Binding an acidic helix and loop surface on an archaeal CRM domain

This site on an archaeal CRM domain-containing protein poses a mixed chemical problem. Its helices carry carboxylates that are costly to take out of water, while the neighbouring loops offer aliphatic side chains and exposed backbone. A binder has to cover the greasy parts while finding partners for the polar groups it buries. The structures, and every gain, loss or tie described here, are computed rather than measured.

Target sequence: MAKDRFTPITVRIGKDGITDSVVSELSDQLSKRGLVKAKANRGMLNGSSERTDAFEGLADATGSLLVHSRGNIAVFWSGRS

Starting antibody Fv: VH: QVQLVQSGAEVKKPGSSVKVSCKASGGTSRTNRISWVRQAPGQGLEWMGWIRVSDGTPNYAQKFQGRVIITADESSNTAYMELNSLKSEDTAVYYCAKTTFTPGSSSGGFGFWTITIWGQGTMVTVSS VL: DIVLTQTPLSLPVSLGDQASISCRSSQSFVDSSGDSFLHWYLQKPGQSPKLLIYKTSERYSGVPDRFSGSGSGTDFTLKISRVEAEDLGVYFCSQVHDSNTYTFGAGTKLELK

The two are predicted to dock like this:
Amino acid sequence: MAKDRFTPITVRIGKDGITDSVVSELSDQLSKRGLVKAKANRGMLNGSSERTDAFEGLADATGSLLVHSRGNIAVFWSGRS
Amino acid sequence: QVQLVQSGAEVKKPGSSVKVSCKASGGTSRTNRISWVRQAPGQGLEWMGWIRVSDGTPNYAQKFQGRVIITADESSNTAYMELNSLKSEDTAVYYCAKTTFTPGSSSGGFGFWTITIWGQGTMVTVSS
Amino acid sequence: DIVLTQTPLSLPVSLGDQASISCRSSQSFVDSSGDSFLHWYLQKPGQSPKLLIYKTSERYSGVPDRFSGSGSGTDFTLKISRVEAEDLGVYFCSQVHDSNTYTFGAGTKLELK
């Protein structure tokens, strides 16, 4: 979506990967904002397939939609207007 | 809880194809990944593949590569499994199942997808 | 290829007995965090399988505390502290491994003596 290039990164996925705390943080932000941008720290995910699978997992765990991803950045939508 | 409702039983001849449907309804969260698992009469469980609903990307078990086609229609919340070139050995109950992401519990993990909720099964009988 | 070997294949019990089912994997598989994604399912007669235990020891929602899972590496165990009639059926272990692919054990039939 054109709007996602201006959305600030407000969730970061560190060396610990996709943990319960990352899921909780993204869920909390999605409840407050319909659209949330996350970034995986450099070197966390190797290859585009691994990145997509991890981001899809985060969307599933938060009950949200992965609407865009590029490199280590993903945009999640709550599914509500 | 989400419910997975599958199409009805089918009787097929060898060499034909079958396409089983799986409709997801209910629950508070989306169904992002559907797996297909079969069980021959009196036998164990055999994973066939899954589909990522968001972009239609499938993953097939090596045994079924080239014979199975798994698809999804997000607008109807329905997944499909088509098995071609049927043989009598393909006689089985075919299950669809919601596959749910399980986060990692310690440092350095990305988690895995876990098969959680199963449809009622579809009996496919292949006989001449 | 990963093979899951369950023992025993048939486990006759009396109601109230403790039951123990073993699952051995041909290869150790853990994610980068050291977690083992070894799961247990129960298929009651005439029903679809249902998830009991995920990630070795975590009980799924609604599963009674008489079910417990343990293990590490290649050796995993499901225990039932006091078998009830509703626990009868076939127990399958399952392992999730590379590229989110799945292997099932052959099953252990828990049945009355």

HC and LC mark the antibody's heavy and light chains, numbered sequentially along each chain. Each mutant is built on and compared with the baseline, the best design up to that point.

1. Swapping HC Asn32 to Tyr, Gly104 to Thr and Phe110 to Leu increases predicted affinity greatly. In CDR-H1, Tyr32 trades a hydrogen bond to target Asp60 for a broad contact with Glu56, Ala59 and Asp60. In CDR-H3, Thr104 keeps the main-chain bond to target Ile18 and adds bonds to the backbone of Ile18 and Asp20. Leu110 settles against target Ile18, Leu45 and Glu50, where Phe lay against Gly17, Met44 and Leu45. A closer fit is plausible, though no single swap can take the credit. This becomes the baseline.

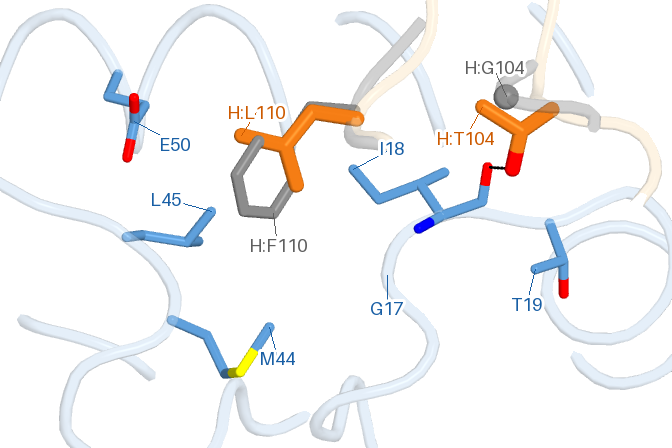
HC Phe110 to Leu and Gly104 to Thr near target Ile18, Leu45 and Glu50, with old side chains gray, new ones orange and target residues blue. In every panel, a dashed line is a polar contact in that particular model; the text follows the consensus of the predictions, so the two can differ.

2. With HC Phe101 to Leu, the modelled interaction gets weaker. Leucine still reaches target Ile18 and Gly57, but loses both the packing and the backbone hydrogen bond with Asp60. Glycine leaves a flat patch on a helix, which a ring probably covers better than a branched chain does.

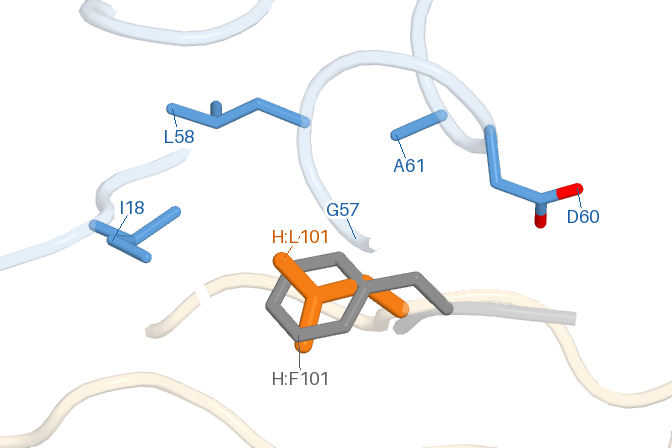
HC Phe101 to Leu beside target Ile18, Gly57 and Asp60.

3. HC Gly109 to Ile decreases predicted affinity. Its main-chain bond to target Ile18 survives, but HC Leu110 loses contact with that residue and HC Thr104 gives up one of its bonds to it. The added bulk seems to disturb its CDR-H3 neighbours.

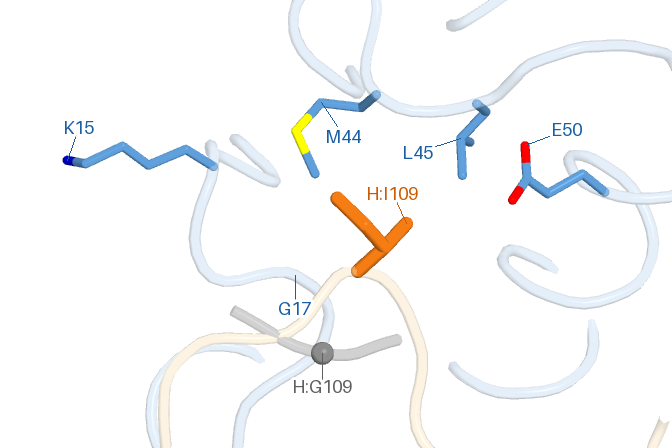
HC Gly109 to Ile near target Lys15, Gly17 and Leu45.

4. This mutant combines HC Lys98 to His, Phe101 to Tyr and Pro103 to Asn, and the modelled interaction gets much weaker. Tyr101 reproduces the contacts of Phe, while His98 loses a marginal approach to target Asp60. Asn103 hydrogen-bonds to target Asp20 but leaves Thr19, and HC Tyr32 comes off the helix. Losing proline's rigidity or lysine's charge could matter, but the effects cannot be separated.

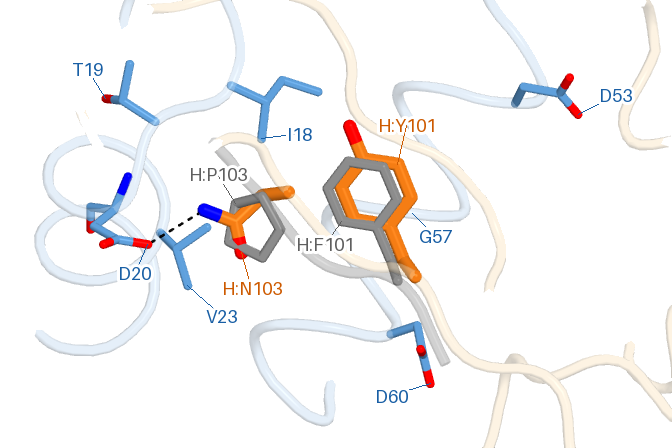
HC Phe101 to Tyr and Pro103 to Asn with target Ile18, Asp20, Val23 and Asp60.

5. Changing HC Phe112 to Lys increases predicted affinity. Neither side chain at this CDR-H3 position makes lasting contact with the target, so the contacts offer no explanation. A distant attraction to the acidic surface is one possibility. Lys112 joins the baseline.

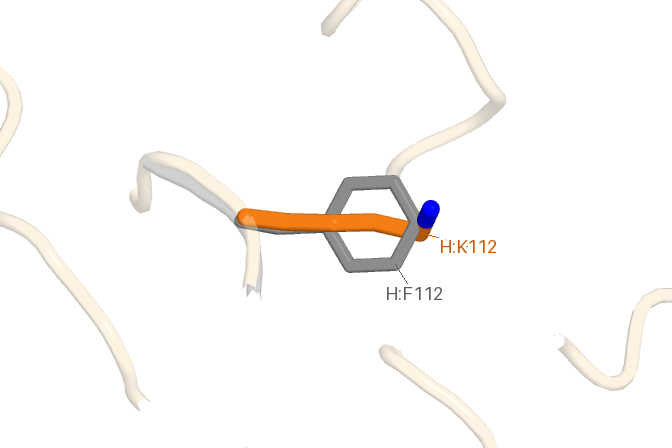
HC Phe112 to Lys, with no target residue close enough to draw.

6. HC Thr57 to Glu, paired with Ser106 to Gly, makes the modelled interaction stronger. Position 57 in CDR-H2 stays clear of the target, and position 106 only grazes target Asp16 and Thr19 before and after. Glycine might ease the CDR-H3 turn, but the contacts do not account for the result. Both swaps are carried forward.

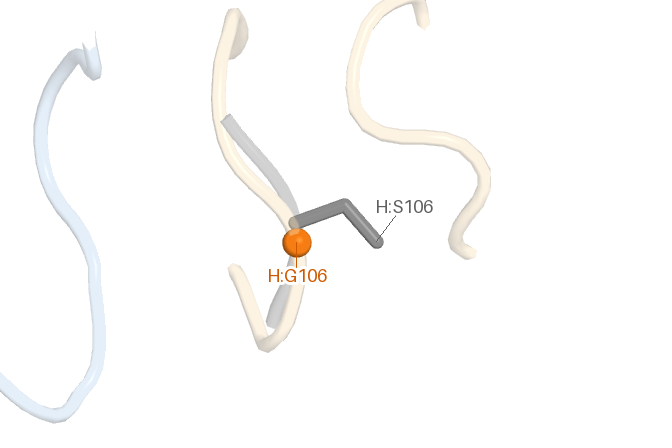
HC Ser106 to Gly, with no target residue near enough to show.

7. Predicted affinity decreases when HC Gly109 goes to Tyr. The main-chain bond to target Ile18 disappears, and tyrosine merely skims the stretch from Lys15 to Ile18. HC Ser107 also loses its contact with target Asp16. As with isoleucine, a large side chain appears to hinder the close approach of the two loops.

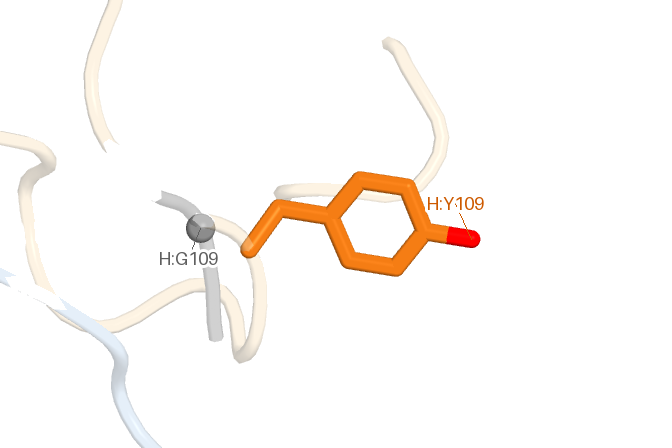
HC Gly109 to Tyr, shown without target residues because none is close enough.

8. HC Trp113 to Tyr leaves predicted affinity about the same. Tryptophan lies across target Glu56, Gly57 and Asp60, whereas tyrosine rests against Asp53 and hydrogen-bonds to the backbone of Asp53 and Gly57. A salt bridge also appears between HC Lys98 and target Asp60. The polar gains may offset the smaller ring, and the baseline keeps Trp.

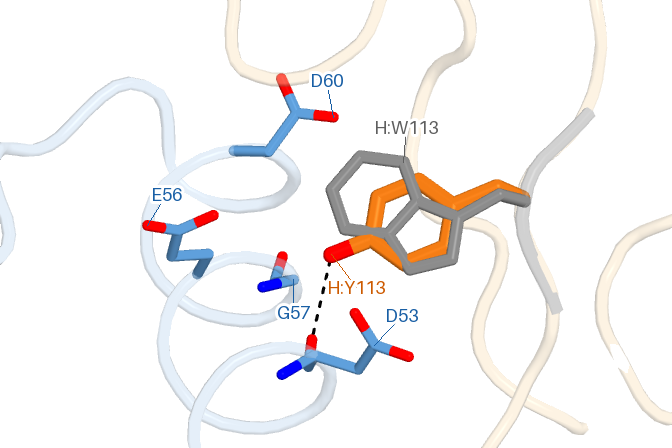
HC Trp113 to Tyr beside target Asp53, Glu56, Gly57 and Asp60.

9. The swaps HC Arg30 to Ile, HC Thr100 to Ser and LC His97 to Gly leave the modelled interaction essentially unchanged. Ile30 finds target Leu65, where arginine only brushed Asp60. Position 100 remains at the fringe of target Asp60, and LC position 97 stays out of contact. These look like peripheral positions, and none of the swaps is kept.

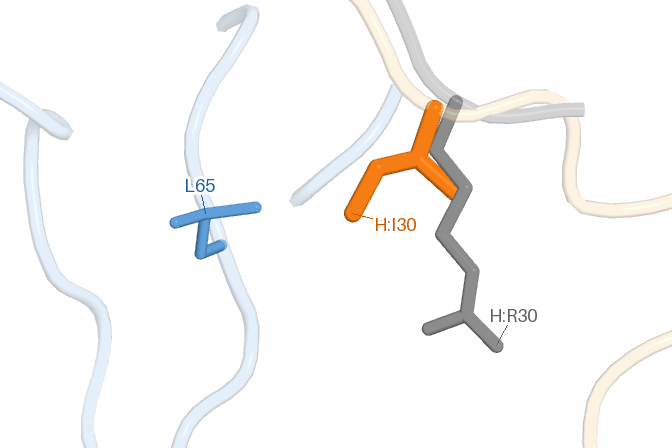
HC Arg30 to Ile next to target Leu65.

10. Putting together HC Ser54 to Pro, Pro103 to Leu and Gly111 to Pro decreases predicted affinity sharply. In CDR-H2, Pro54 meets target Leu65 but cannot supply serine's hydrogen bond to Glu56. Leu103 loses target Val23, while Pro111 presses against Ile18. The antibody shifts on the site, pulling HC Tyr32 off the helix. Moving prolines around probably reshapes the loops, though the blame cannot be divided.

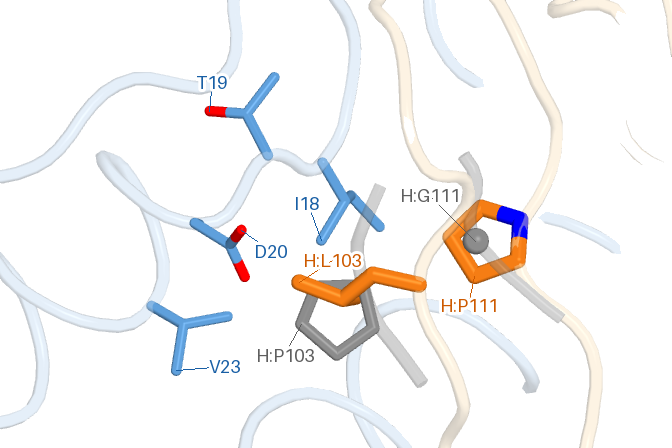
HC Pro103 to Leu and Gly111 to Pro near target Ile18, Thr19, Asp20 and Val23.

11. For HC Ser54 to Asp, Phe101 to Thr and Gly109 to Ala, the modelled interaction gets far weaker. The complex cannot be placed reliably, so there are no new contacts to read. In the baseline these positions engage target Glu56, the Gly57 patch and the Ile18 backbone. Setting a carboxylate near Glu56 and removing the ring are both plausible costs.

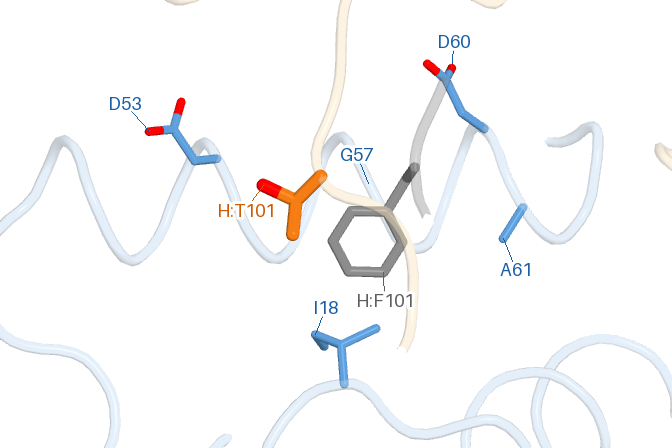
HC Phe101 to Thr with target Ile18, Gly57 and Asp60.

12. Returning HC Thr104 to Gly while changing Ser105 to Pro makes no clear difference to predicted affinity. Gly104 keeps only the main-chain bond to target Ile18, and Pro105 just grazes Thr19. Meanwhile HC Gly108 gains a backbone bond to target Lys15, which may compensate. Threonine is evidently dispensable in this pairing, but the baseline stays as it is.

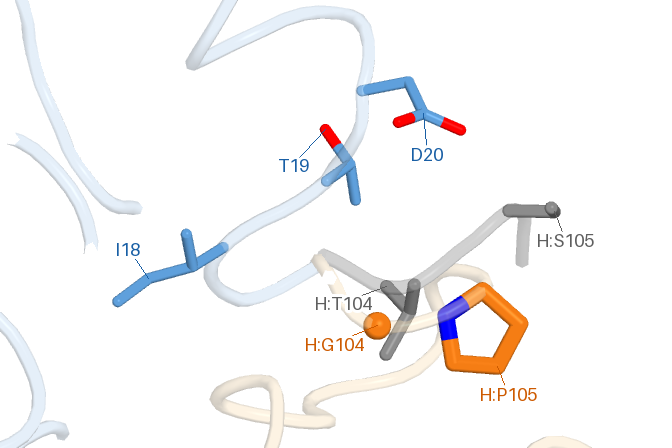
HC Thr104 to Gly and Ser105 to Pro along target Ile18, Thr19 and Asp20.

13. After LC Asp98 to Glu, the modelled interaction holds level. This CDR-L3 position keeps its charge and remains away from the target, so little would be expected to change. Asp is retained.

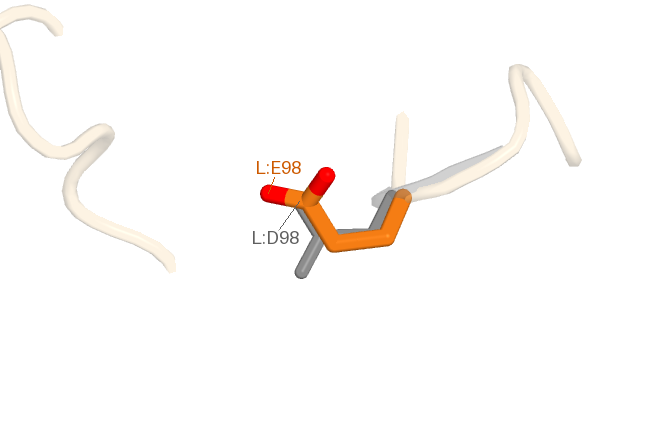
LC Asp98 to Glu, too far from the target for any of its residues to be drawn.

14. HC Arg30 to Ile, now on its own, leaves predicted affinity roughly where it was. Isoleucine again rests against target Leu65 in place of arginine's faint contact with Asp60. A hydrophobic touch at the rim apparently buys little, and the baseline keeps Arg.

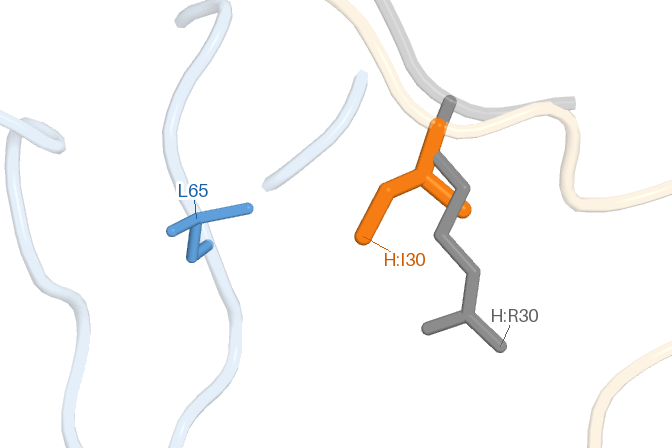
HC Arg30 to Ile with target Leu65.

15. Combining HC Ser54 to Gly, Ser105 to Arg and Gly108 to Glu brings a large decrease in predicted affinity. Gly54 loses the bond to target Glu56, and Arg105 finds no partner. Glu108 makes main-chain bonds to target Lys15 and Asp16, but brings another acid close to Asp16. HC Tyr32 leaves the helix and HC Arg52 loses its bond to the target Ser49 backbone, suggesting that the damage spreads beyond the swapped positions.

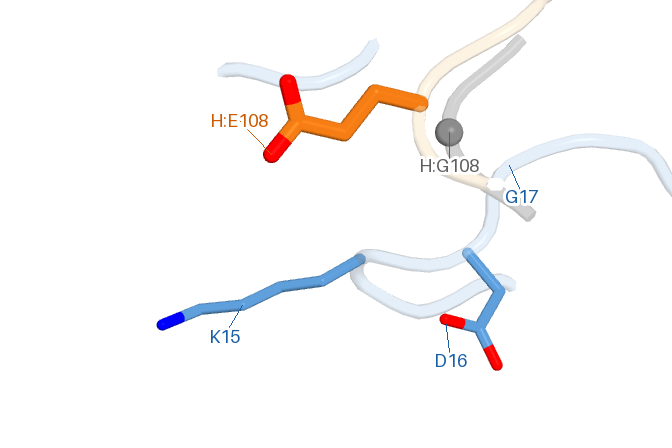
HC Gly108 to Glu beside target Lys15, Asp16 and Gly17.

16. The modelled interaction gets weaker with HC Pro103 to Met. Proline touches target Thr19, Asp20 and Val23, while methionine keeps only Val23. Next door, HC Thr104 loses its main-chain bonds to target Ile18 and Asp20. Proline probably holds the backbone in position for these bonds, which fits the declines in the mutants carrying Asn or Leu here.

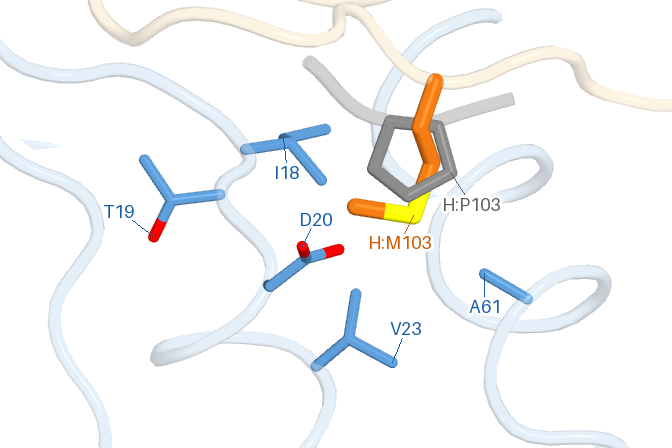
HC Pro103 to Met near target Thr19, Asp20 and Val23.

17. Swapping HC Tyr32 to Arg and Leu110 to Pro decreases predicted affinity. Arg32 gives up target Glu56 but forms a salt bridge with Asp60 and a hydrogen bond to the Ser64 backbone. Pro110 only skirts target Ile18 and Leu45, and HC Thr104 loses its bond to Asp20. The lost hydrophobic packing may outweigh the new ion pair, though neither swap is tested alone.

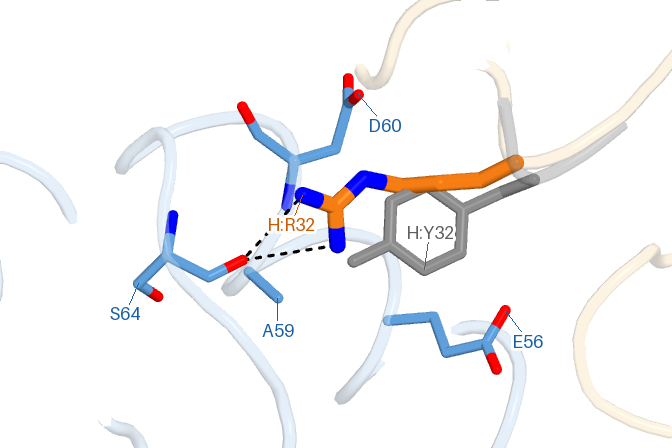
HC Tyr32 to Arg among target Glu56, Ala59, Asp60 and Ser64.

The best design overall is mutant 6, which carries HC Tyr32, Glu57, Thr104, Gly106, Leu110 and Lys112. Its predicted affinity is far above that of the start, and its interface is modelled with confidence.

Final design: VH: QVQLVQSGAEVKKPGSSVKVSCKASGGTSRTYRISWVRQAPGQGLEWMGWIRVSDGEPNYAQKFQGRVIITADESSNTAYMELNSLKSEDTAVYYCAKTTFTPTSGSGGLGKWTITIWGQGTMVTVSS VL: DIVLTQTPLSLPVSLGDQASISCRSSQSFVDSSGDSFLHWYLQKPGQSPKLLIYKTSERYSGVPDRFSGSGSGTDFTLKISRVEAEDLGVYFCSQVHDSNTYTFGAGTKLELK

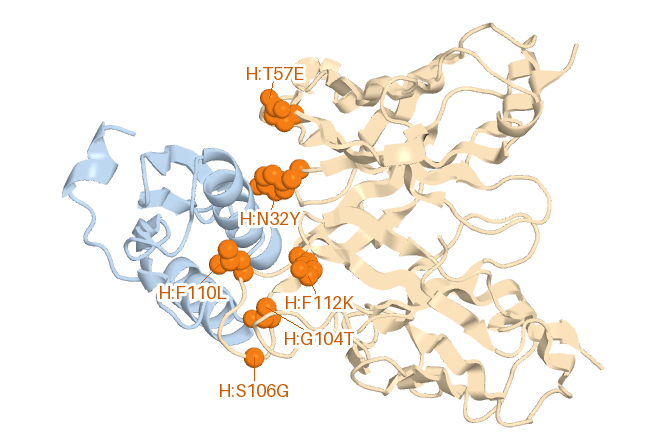
The whole final complex, with the target pale blue, the binder pale orange and side chains that differ from the start as orange spheres.

On the target helix around Gly57 and Asp60, the predictions favor aromatic cover: Phe at HC 101, Trp or Tyr at HC 113 and, less certainly, Tyr at HC 32. The target's acids are met by HC Arg33 and Arg52 at Asp53, LC Lys55 at Asp20 and the hydroxyl of HC Ser54 at Glu56. Those basic residues are never varied, and Ser54 changes only alongside other swaps, each time with a large predicted loss.

Along the target loop from Asp16 to Asp20, the predictions favor backbone pairing with CDR-H3, supported by Pro at HC 103 and Gly at HC 109. Leu at HC 110 supplies an aliphatic partner for target Ile18 and Leu45. Outside the contact surface, they favor Lys at HC 112 and the pair of HC Glu57 and Gly106, for reasons that remain unclear. They argue against bulk at HC 109, replacing the proline at HC 103 and removing the ring at HC 101, and they give little reward for extra contact with target Leu65 at the rim.